The target was a thioredoxin family protein from Gammaproteobacteria.

Target sequence: AGQPVLLDWYADWCISCKVIEHEVLNAAQVQPQLAAFKLLRFDISASNAEQRSLLDRYQLFGPPALLFFAANGSEITADRVIGEINAGEFAQILTRVRGKLGL

Starting nanobody, numbered sequentially along the chain: QVQLQESGGGLVQAGDSLRLSCTTSGSISILFDIGWFRQAPGEEREFGASINFIGRTDYADSVKGRFTISRDNAKNTVYLQMNSLKAEDTAVYYCAAAPIGGGDFRRNAKYWGQGTQVTVSS

In silico complex, binder last:
Amino acid sequence: AGQPVLLDWYADWCISCKVIEHEVLNAAQVQPQLAAFKLLRFDISASNAEQRSLLDRYQLFGPPALLFFAANGSEITADRVIGEINAGEFAQILTRVRGKLGL
Amino acid sequence: QVQLQESGGGLVQAGDSLRLSCTTSGSISILFDIGWFRQAPGEEREFGASINFIGRTDYADSVKGRFTISRDNAKNTVYLQMNSLKAEDTAVYYCAAAPIGGGDFRRNAKYWGQGTQVTVSS
Repeated sequence: AGQPVLLDWYADWCISCKVIEHEVLNAAQVQPQLAAFKLLRFDISASNAEQRSLLDRYQLFGPPALLFFAANGSEITADRVIGEINAGEFAQILTRVRGKLGL
Repeated sequence: QVQLQESGGGLVQAGDSLRLSCTTSGSISILFDIGWFRQAPGEEREFGASINFIGRTDYADSVKGRFTISRDNAKNTVYLQMNSLKAEDTAVYYCAAAPIGGGDFRRNAKYWGQGTQVTVSS
């Protein structure tokens, strides 16, 4: 028994990350849909070589990035959110992802 | 790169239990599926058990019911509890890691520890 995951690539110096957190993830139209997901955060504020290597491993260039995983741990790569997004757009993505997951 | 360190191996008698630990470098364990392979002398390395980043487990038939894999992400450590050990469990046990999201740990295991010897005497 597992829960699908939303993985949040985040840094303290990332202004877009803070906008997403406060204006997208906390939006009234988004929050109910997020309840189905376990929310995990990987903090890359240090910007060190290890964190840069991990970004490359996952084919990411930096924060913000939101990645979705099914309950079995497989990534739904088609629905990555890279960069800025507004609450309406994110709600549409959540609807699509939840549909793929049978939620 | 990911560094993996095994510990807990040793010499035990058949029927005994032993717990292996695998510690990953830094606070990055949430980005990896972790598991154990083993290799007996003269044999190919074989899959033993794995646990993905969400906590789902998989076991080889030869160890199912006797081995239990678990993880503690706060300690960046994965444990393999081995109960009811048999002589045929004698092997070098390797911790391995695969990037998350691929869905097939056995094919995707990429980073390897140095191994720890487990010897089960009759």

Every structure and every change in binding here was predicted by a computational model, and none was measured.

## Step 1: Two tyrosines

We begin with Leu31Tyr and Gly101Tyr in the binder, which scored far below the starting design, our first template. No reliable pose emerged. In CDR1, Leu31 had nestled against the target's Trp9, Phe42, Leu54 and Tyr58, while Gly101 in CDR3 made backbone hydrogen bonds to target Gly73 and Glu75. A bulky ring may have crowded either site.

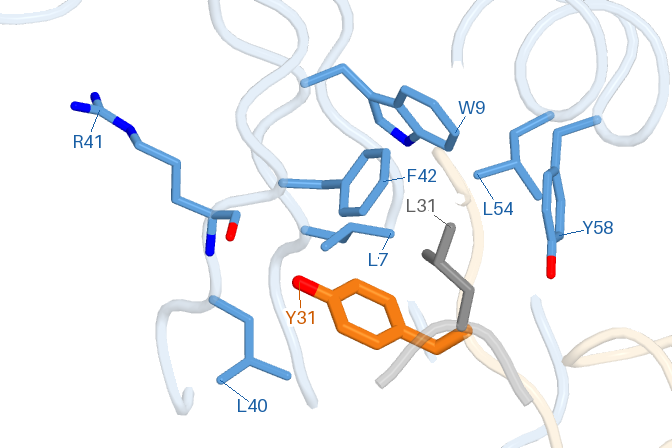
Leu31Tyr laid onto the earlier pose near target Trp9, Phe42, Leu54 and Tyr58, with the old side chain gray, the new one orange and target residues blue. Each close-up shows one of several predicted models, with close polar atoms joined by dashes; the description keeps to bonds found in a majority of the models.

## Step 2: Moving a proline

Ser27Arg, Arg56Lys, Pro99Val and Ile100Pro together scored far below the template, with no dependable pose. The binder's Ile100 had rested on target Tyr58 and Phe69 and made a backbone hydrogen bond to Tyr58. Proline lacks a backbone NH and restricts the chain, so moving it along CDR3 may have disturbed that arrangement.

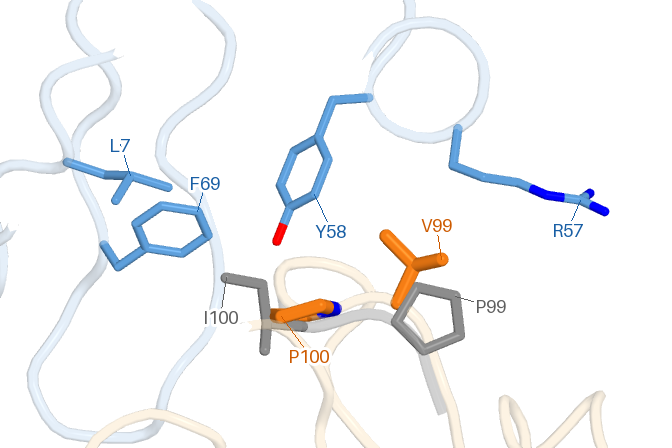
Ile100Pro and Pro99Val near target Leu7, Arg57, Tyr58 and Phe69.

## Step 3: CDR1 and CDR3

Far below the template, too, came the combination of Ile28Met, Phe32Ala, Pro99Trp and Gly103Leu. The model could not settle on a pose. Binder Ile28 and Phe32 had both covered the target's helical Leu54, and alanine would give up much of that cover, though we cannot single out one mutation.

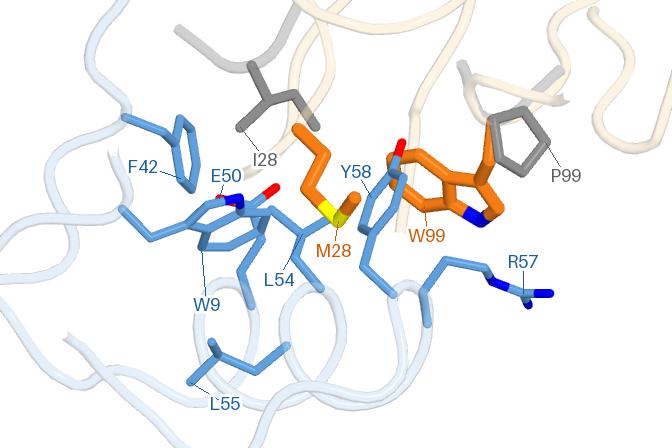
Ile28Met and Pro99Trp laid onto the earlier pose near target Phe42, Leu54, Arg57 and Tyr58.

## Step 4: Two isoleucines

Ile30Met with Ile100Leu scored far below the template and left the pose uncertain. Binder Ile30 had leaned on target Phe42, and Ile100 on Tyr58 and Phe69. Both replacements stayed hydrophobic but lost isoleucine's branch next to the backbone, so shape may have mattered at one or both sites.

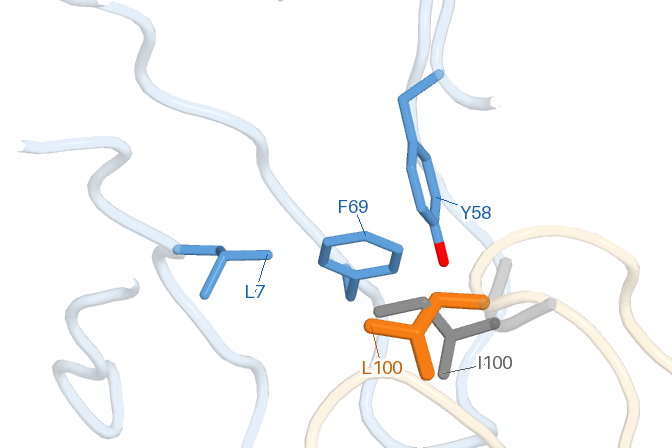
Ile100Leu near target Leu7, Tyr58 and Phe69.

## Step 5: Positions 52 and 99

With Asn52Arg and Pro99Tyr, the design fell far below the template, again without a trustworthy pose. In CDR2, Asn52 had hydrogen-bonded to the backbone of target Asn72, a short reach that arginine might struggle to reproduce. Binder Pro99 had fitted against target Arg57 and Tyr58, where tyrosine would need more room.

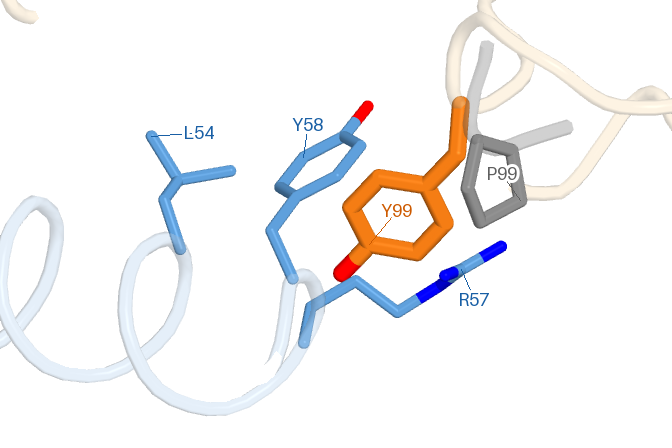
Pro99Tyr near target Leu54, Arg57 and Tyr58.

## Step 6: A proline and three leucines

Next came Ile28Pro, Phe53Leu, Arg56Leu and Gly101Leu, scoring far below the template. No convincing complex formed. The binder's Phe53 had spanned target Val5, Leu40, Phe69 and Gly73, a surface that leucine might fill less well. Losing the flexibility of binder Gly101 was another possible cost.

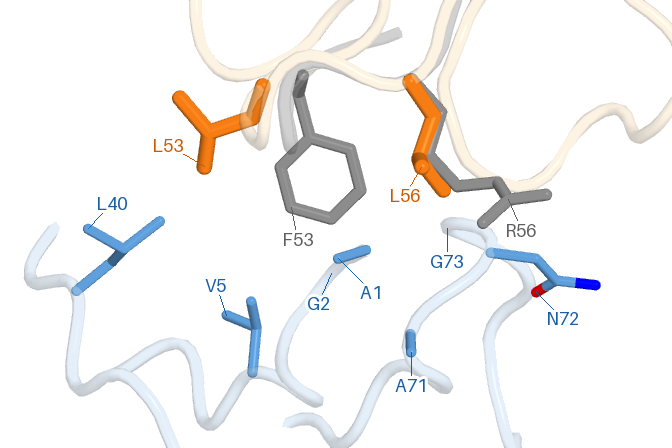
Phe53Leu and Arg56Leu laid onto the earlier pose near target Val5, Leu40, Asn72 and Gly73.

## Step 7: Within CDR1

Ser27Val and Leu31Ser put the design far below the template, with its placement unresolved. Binder Ser27 had only grazed target Phe42, whereas Leu31 sat among aromatic and aliphatic side chains. That makes the small, polar serine at position 31 the likelier cause.

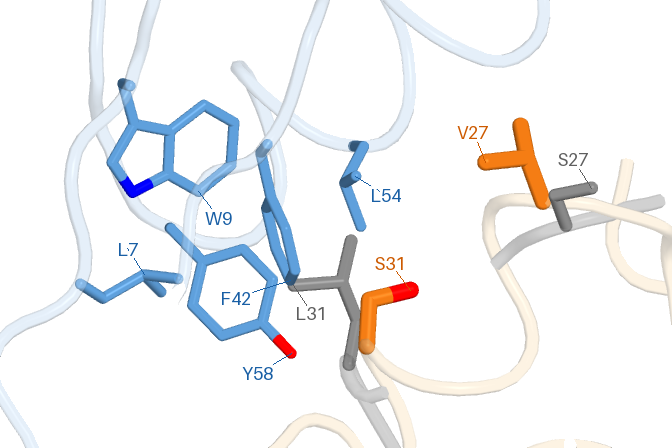
Leu31Ser and Ser27Val near target Trp9, Phe42, Leu54 and Tyr58.

## Step 8: Rearranging the rings

A variant carrying Ile28Val, Phe32Gly, Phe53Leu and Ile54Phe scored far below the template and had no clear pose. It removed binder rings that had lain on target Leu54 and around Phe69, and added one where binder Ile54 had met target Val5 and Ala71. The new ring apparently could not compensate.

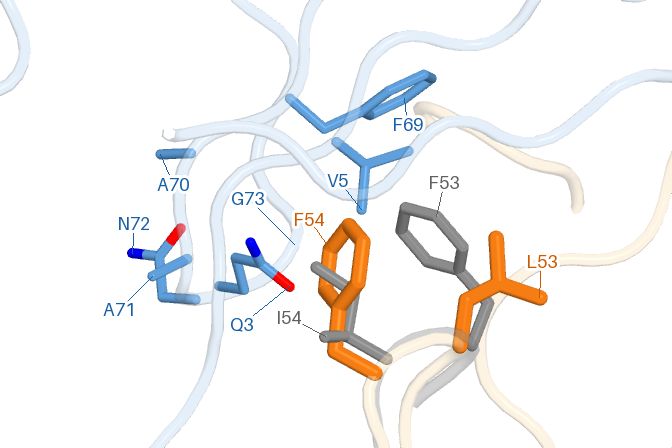
Phe53Leu and Ile54Phe laid onto the earlier pose near target Val5, Phe69, Ala71 and Gly73.

## Step 9: All three loops

Ile28Thr, Ile54Val, Arg56Tyr and Gly102Leu scored above the template, and this design took its place. Binder Thr28 kept target Phe42 but let go of Glu50 and Leu54. Binder Val54 traded target Val5 and Ala71 for the loop residues Asn72 and Gly73. Tyr56 lay against target Asn72, as arginine had, and Leu102 found no lasting partner. These contacts do not clearly explain the gain.

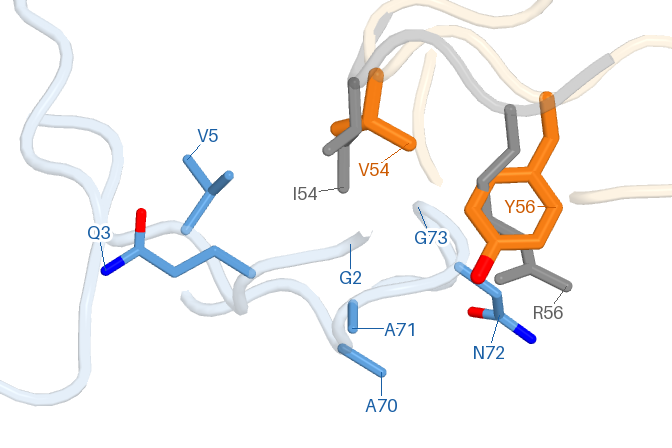
Ile54Val and Arg56Tyr near target Val5, Ala71, Asn72 and Gly73.

## Step 10: Two hydroxyls

Adding Phe53Tyr and Val54Thr gave a design far below the new template. The pose shifted, and binder Tyr53 left target Val5, Phe69 and Gly73 for Lys38 and Leu40. Thr54 gained a hydrogen bond to the backbone of target Ala71, but binder Leu31 lost target Trp9, Leu54 and its bond to Tyr58. The added polarity may have drawn the binder off its hydrophobic footing.

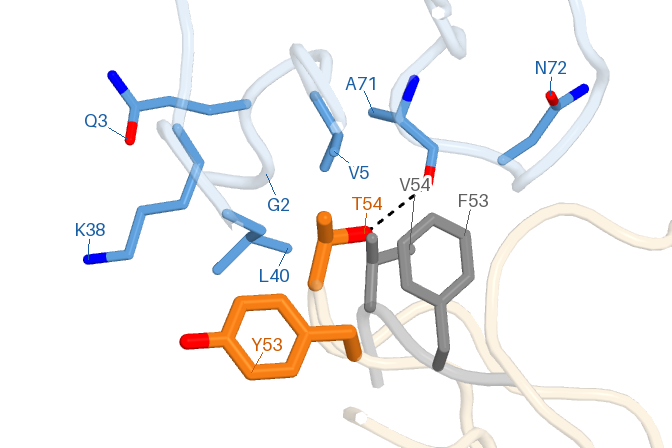
Val54Thr and Phe53Tyr near target Gln3, Lys38, Leu40 and Ala71.

## Step 11: A ring and a charge reversal

Pro99Trp with Lys110Glu scored above the template, and both were carried forward. In CDR3, Lys110 had put a positive charge beside the target's Arg57, and Glu110 turned that likely repulsion into a salt bridge. Binder Trp99 reached target Phe42, Leu54 and Tyr58 in a shifted pose, while Leu31 lost target Trp9 and Leu54. The charge reversal is an appealing explanation, but it was not tested alone.

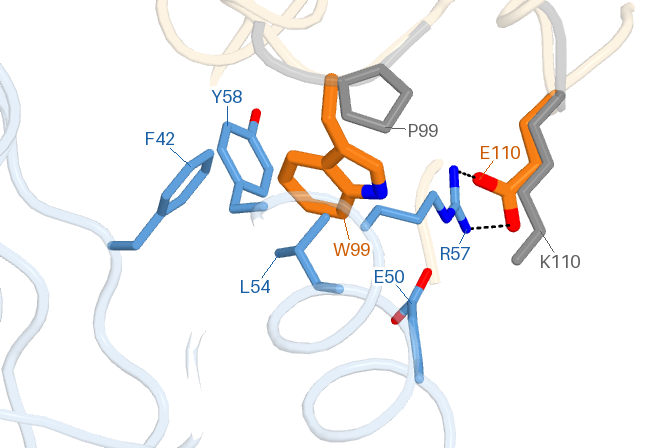
Pro99Trp and Lys110Glu near target Phe42, Leu54, Arg57 and Tyr58, with the old binder laid onto the new pose.

## Step 12: Prolines, tyrosine and arginine

Leu31Pro, Val54Tyr, Ile100Arg and Leu102Pro landed far below the template, and no pose could be trusted. Binder Ile100 had by now settled against target Leu7 and Phe42, unpromising surroundings for a charge. The prolines could also have bent their loops, and tyrosine may have been too large beside target Asn72 and Gly73.

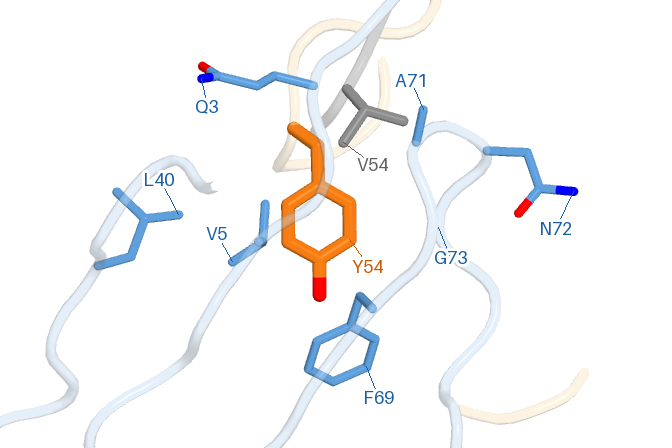
Val54Tyr near target Val5, Ala71, Asn72 and Gly73.

## Step 13: Around the target loop

The set Ile30Met, Asn52Leu, Val54His and Gly101Phe scored far below the template, with no firm placement. Binder Ile30 had been touching target Leu40. Binder positions 52, 54 and 101 all lay near target Gly73, so extra bulk may have crowded that loop.

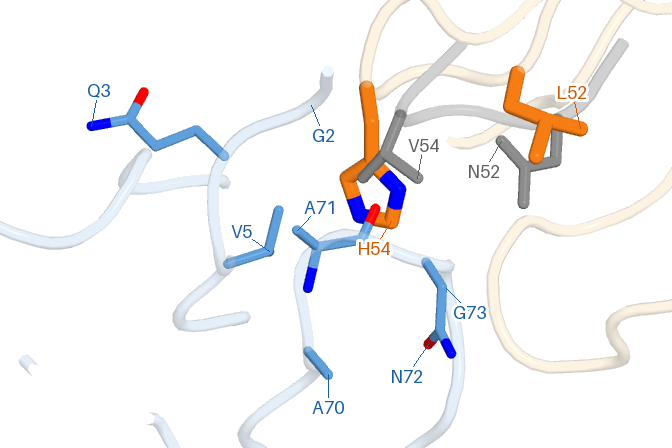
Val54His and Asn52Leu near target Ala71, Asn72 and Gly73.

## Step 14: Positions 56 and 99

Tyr56Leu and Trp99Pro lifted the design far above the template, making it the new one. Binder Leu56 stayed against target Asn72, and the restored Pro99 returned to Arg57 and Tyr58. As the pose shifted, binder Leu31 regained target Trp9 and Leu54. The framework joined in too, with Val2 against target Glu50 and Leu54, and Ser25 hydrogen-bonded to Glu50. Tryptophan had been tolerated, but compact proline may have allowed better seating. Leu56 could also have contributed.

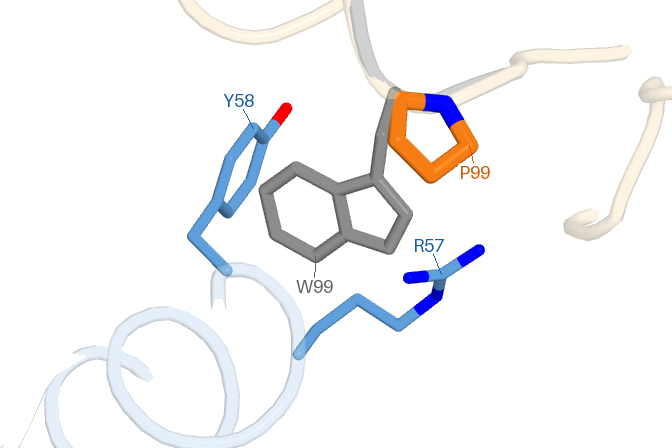
Trp99Pro near target Arg57 and Tyr58, with the old binder laid onto the new pose.

## Step 15: Redistributing bulk

Gly26Asn, Leu31Met, Phe53Val and Ile100Tyr scored far below that template. Binder Asn26 gained a hydrogen bond to target Glu50, and Tyr100 reached target Val5 and Leu40. But Met31 lost target Trp9 and Tyr58, Val53 held only target Leu40, and the framework contacts vanished as the binder moved. The new contacts seemingly did not make up for the old fit.

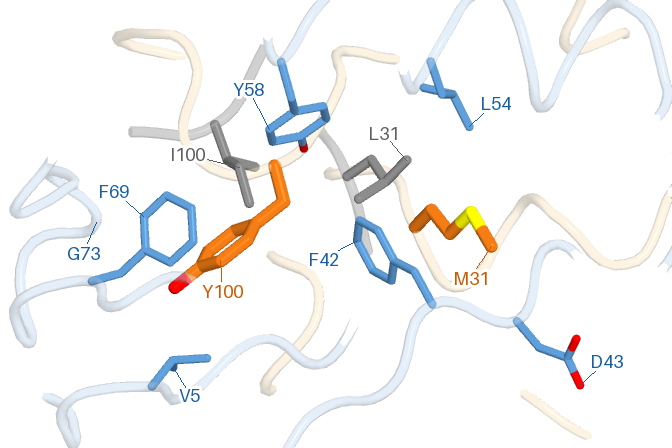
Leu31Met and Ile100Tyr near target Val5, Phe42, Leu54, Tyr58 and Phe69.

## Step 16: Positions 28 and 32

Under Thr28Asn and Phe32Ile, the design dropped far below the template. Binder Thr28 had touched target Phe42 and Leu54, and Phe32 had touched Leu54. Neither replacement held a stable contact, and the shifted pose lost the framework's grip on target Glu50 and Leu54. Uncovering that helix was a plausible cause.

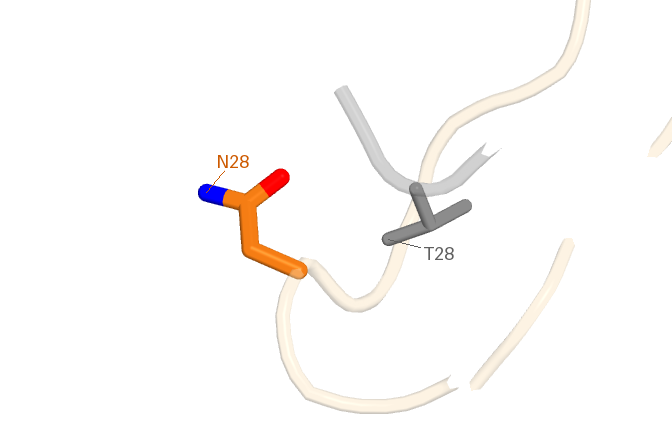
Thr28Asn, with the old binder laid onto the new pose and no target residue near enough to draw.

## The design and its lessons

The best design came from step 14 and scored far above the start, with a confidently predicted interface. It carried Ile28Thr, Ile54Val, Arg56Leu, Gly102Leu and Lys110Glu.

Final sequence: QVQLQESGGGLVQAGDSLRLSCTTSGSTSILFDIGWFRQAPGEEREFGASINFVGLTDYADSVKGRFTISRDNAKNTVYLQMNSLKAEDTAVYYCAAAPIGLGDFRRNAEYWGQGTQVTVSS

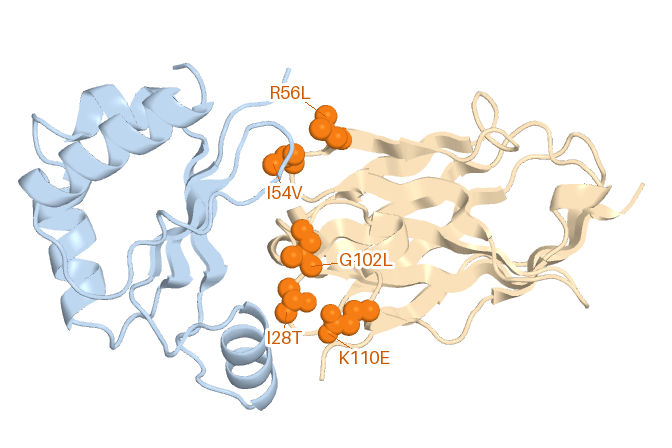
The whole final complex, with the target pale blue, the binder pale orange and side chains that differ from the start as orange spheres.

So what did this target want? The predictions favored closely fitted hydrophobic side chains: binder Leu31 among target Trp9, Phe42, Leu54 and Tyr58, Phe53 across Val5, Leu40, Phe69 and Gly73, and Ile100 on Tyr58 and Phe69. Binder Thr28, Ile30 and Phe32 completed the cover over target Phe42 and Leu54, with framework Val2 and Ser25 at Glu50.

Beside target Arg57, they favored a compact proline at binder position 99 and an acidic residue at 110. Along the target's loop from Asn72 to Glu75, they favored modest aliphatic side chains at binder positions 54 and 56, with Asn52 and Gly101 supplying hydrogen bonds to its backbone.

The predictions argued against rings at binder position 54, bulk at 101, and even conservative replacements of Leu31, Phe32, Phe53 or Ile100. Because mutations always came in groups, these preferences remain inferences about individual positions.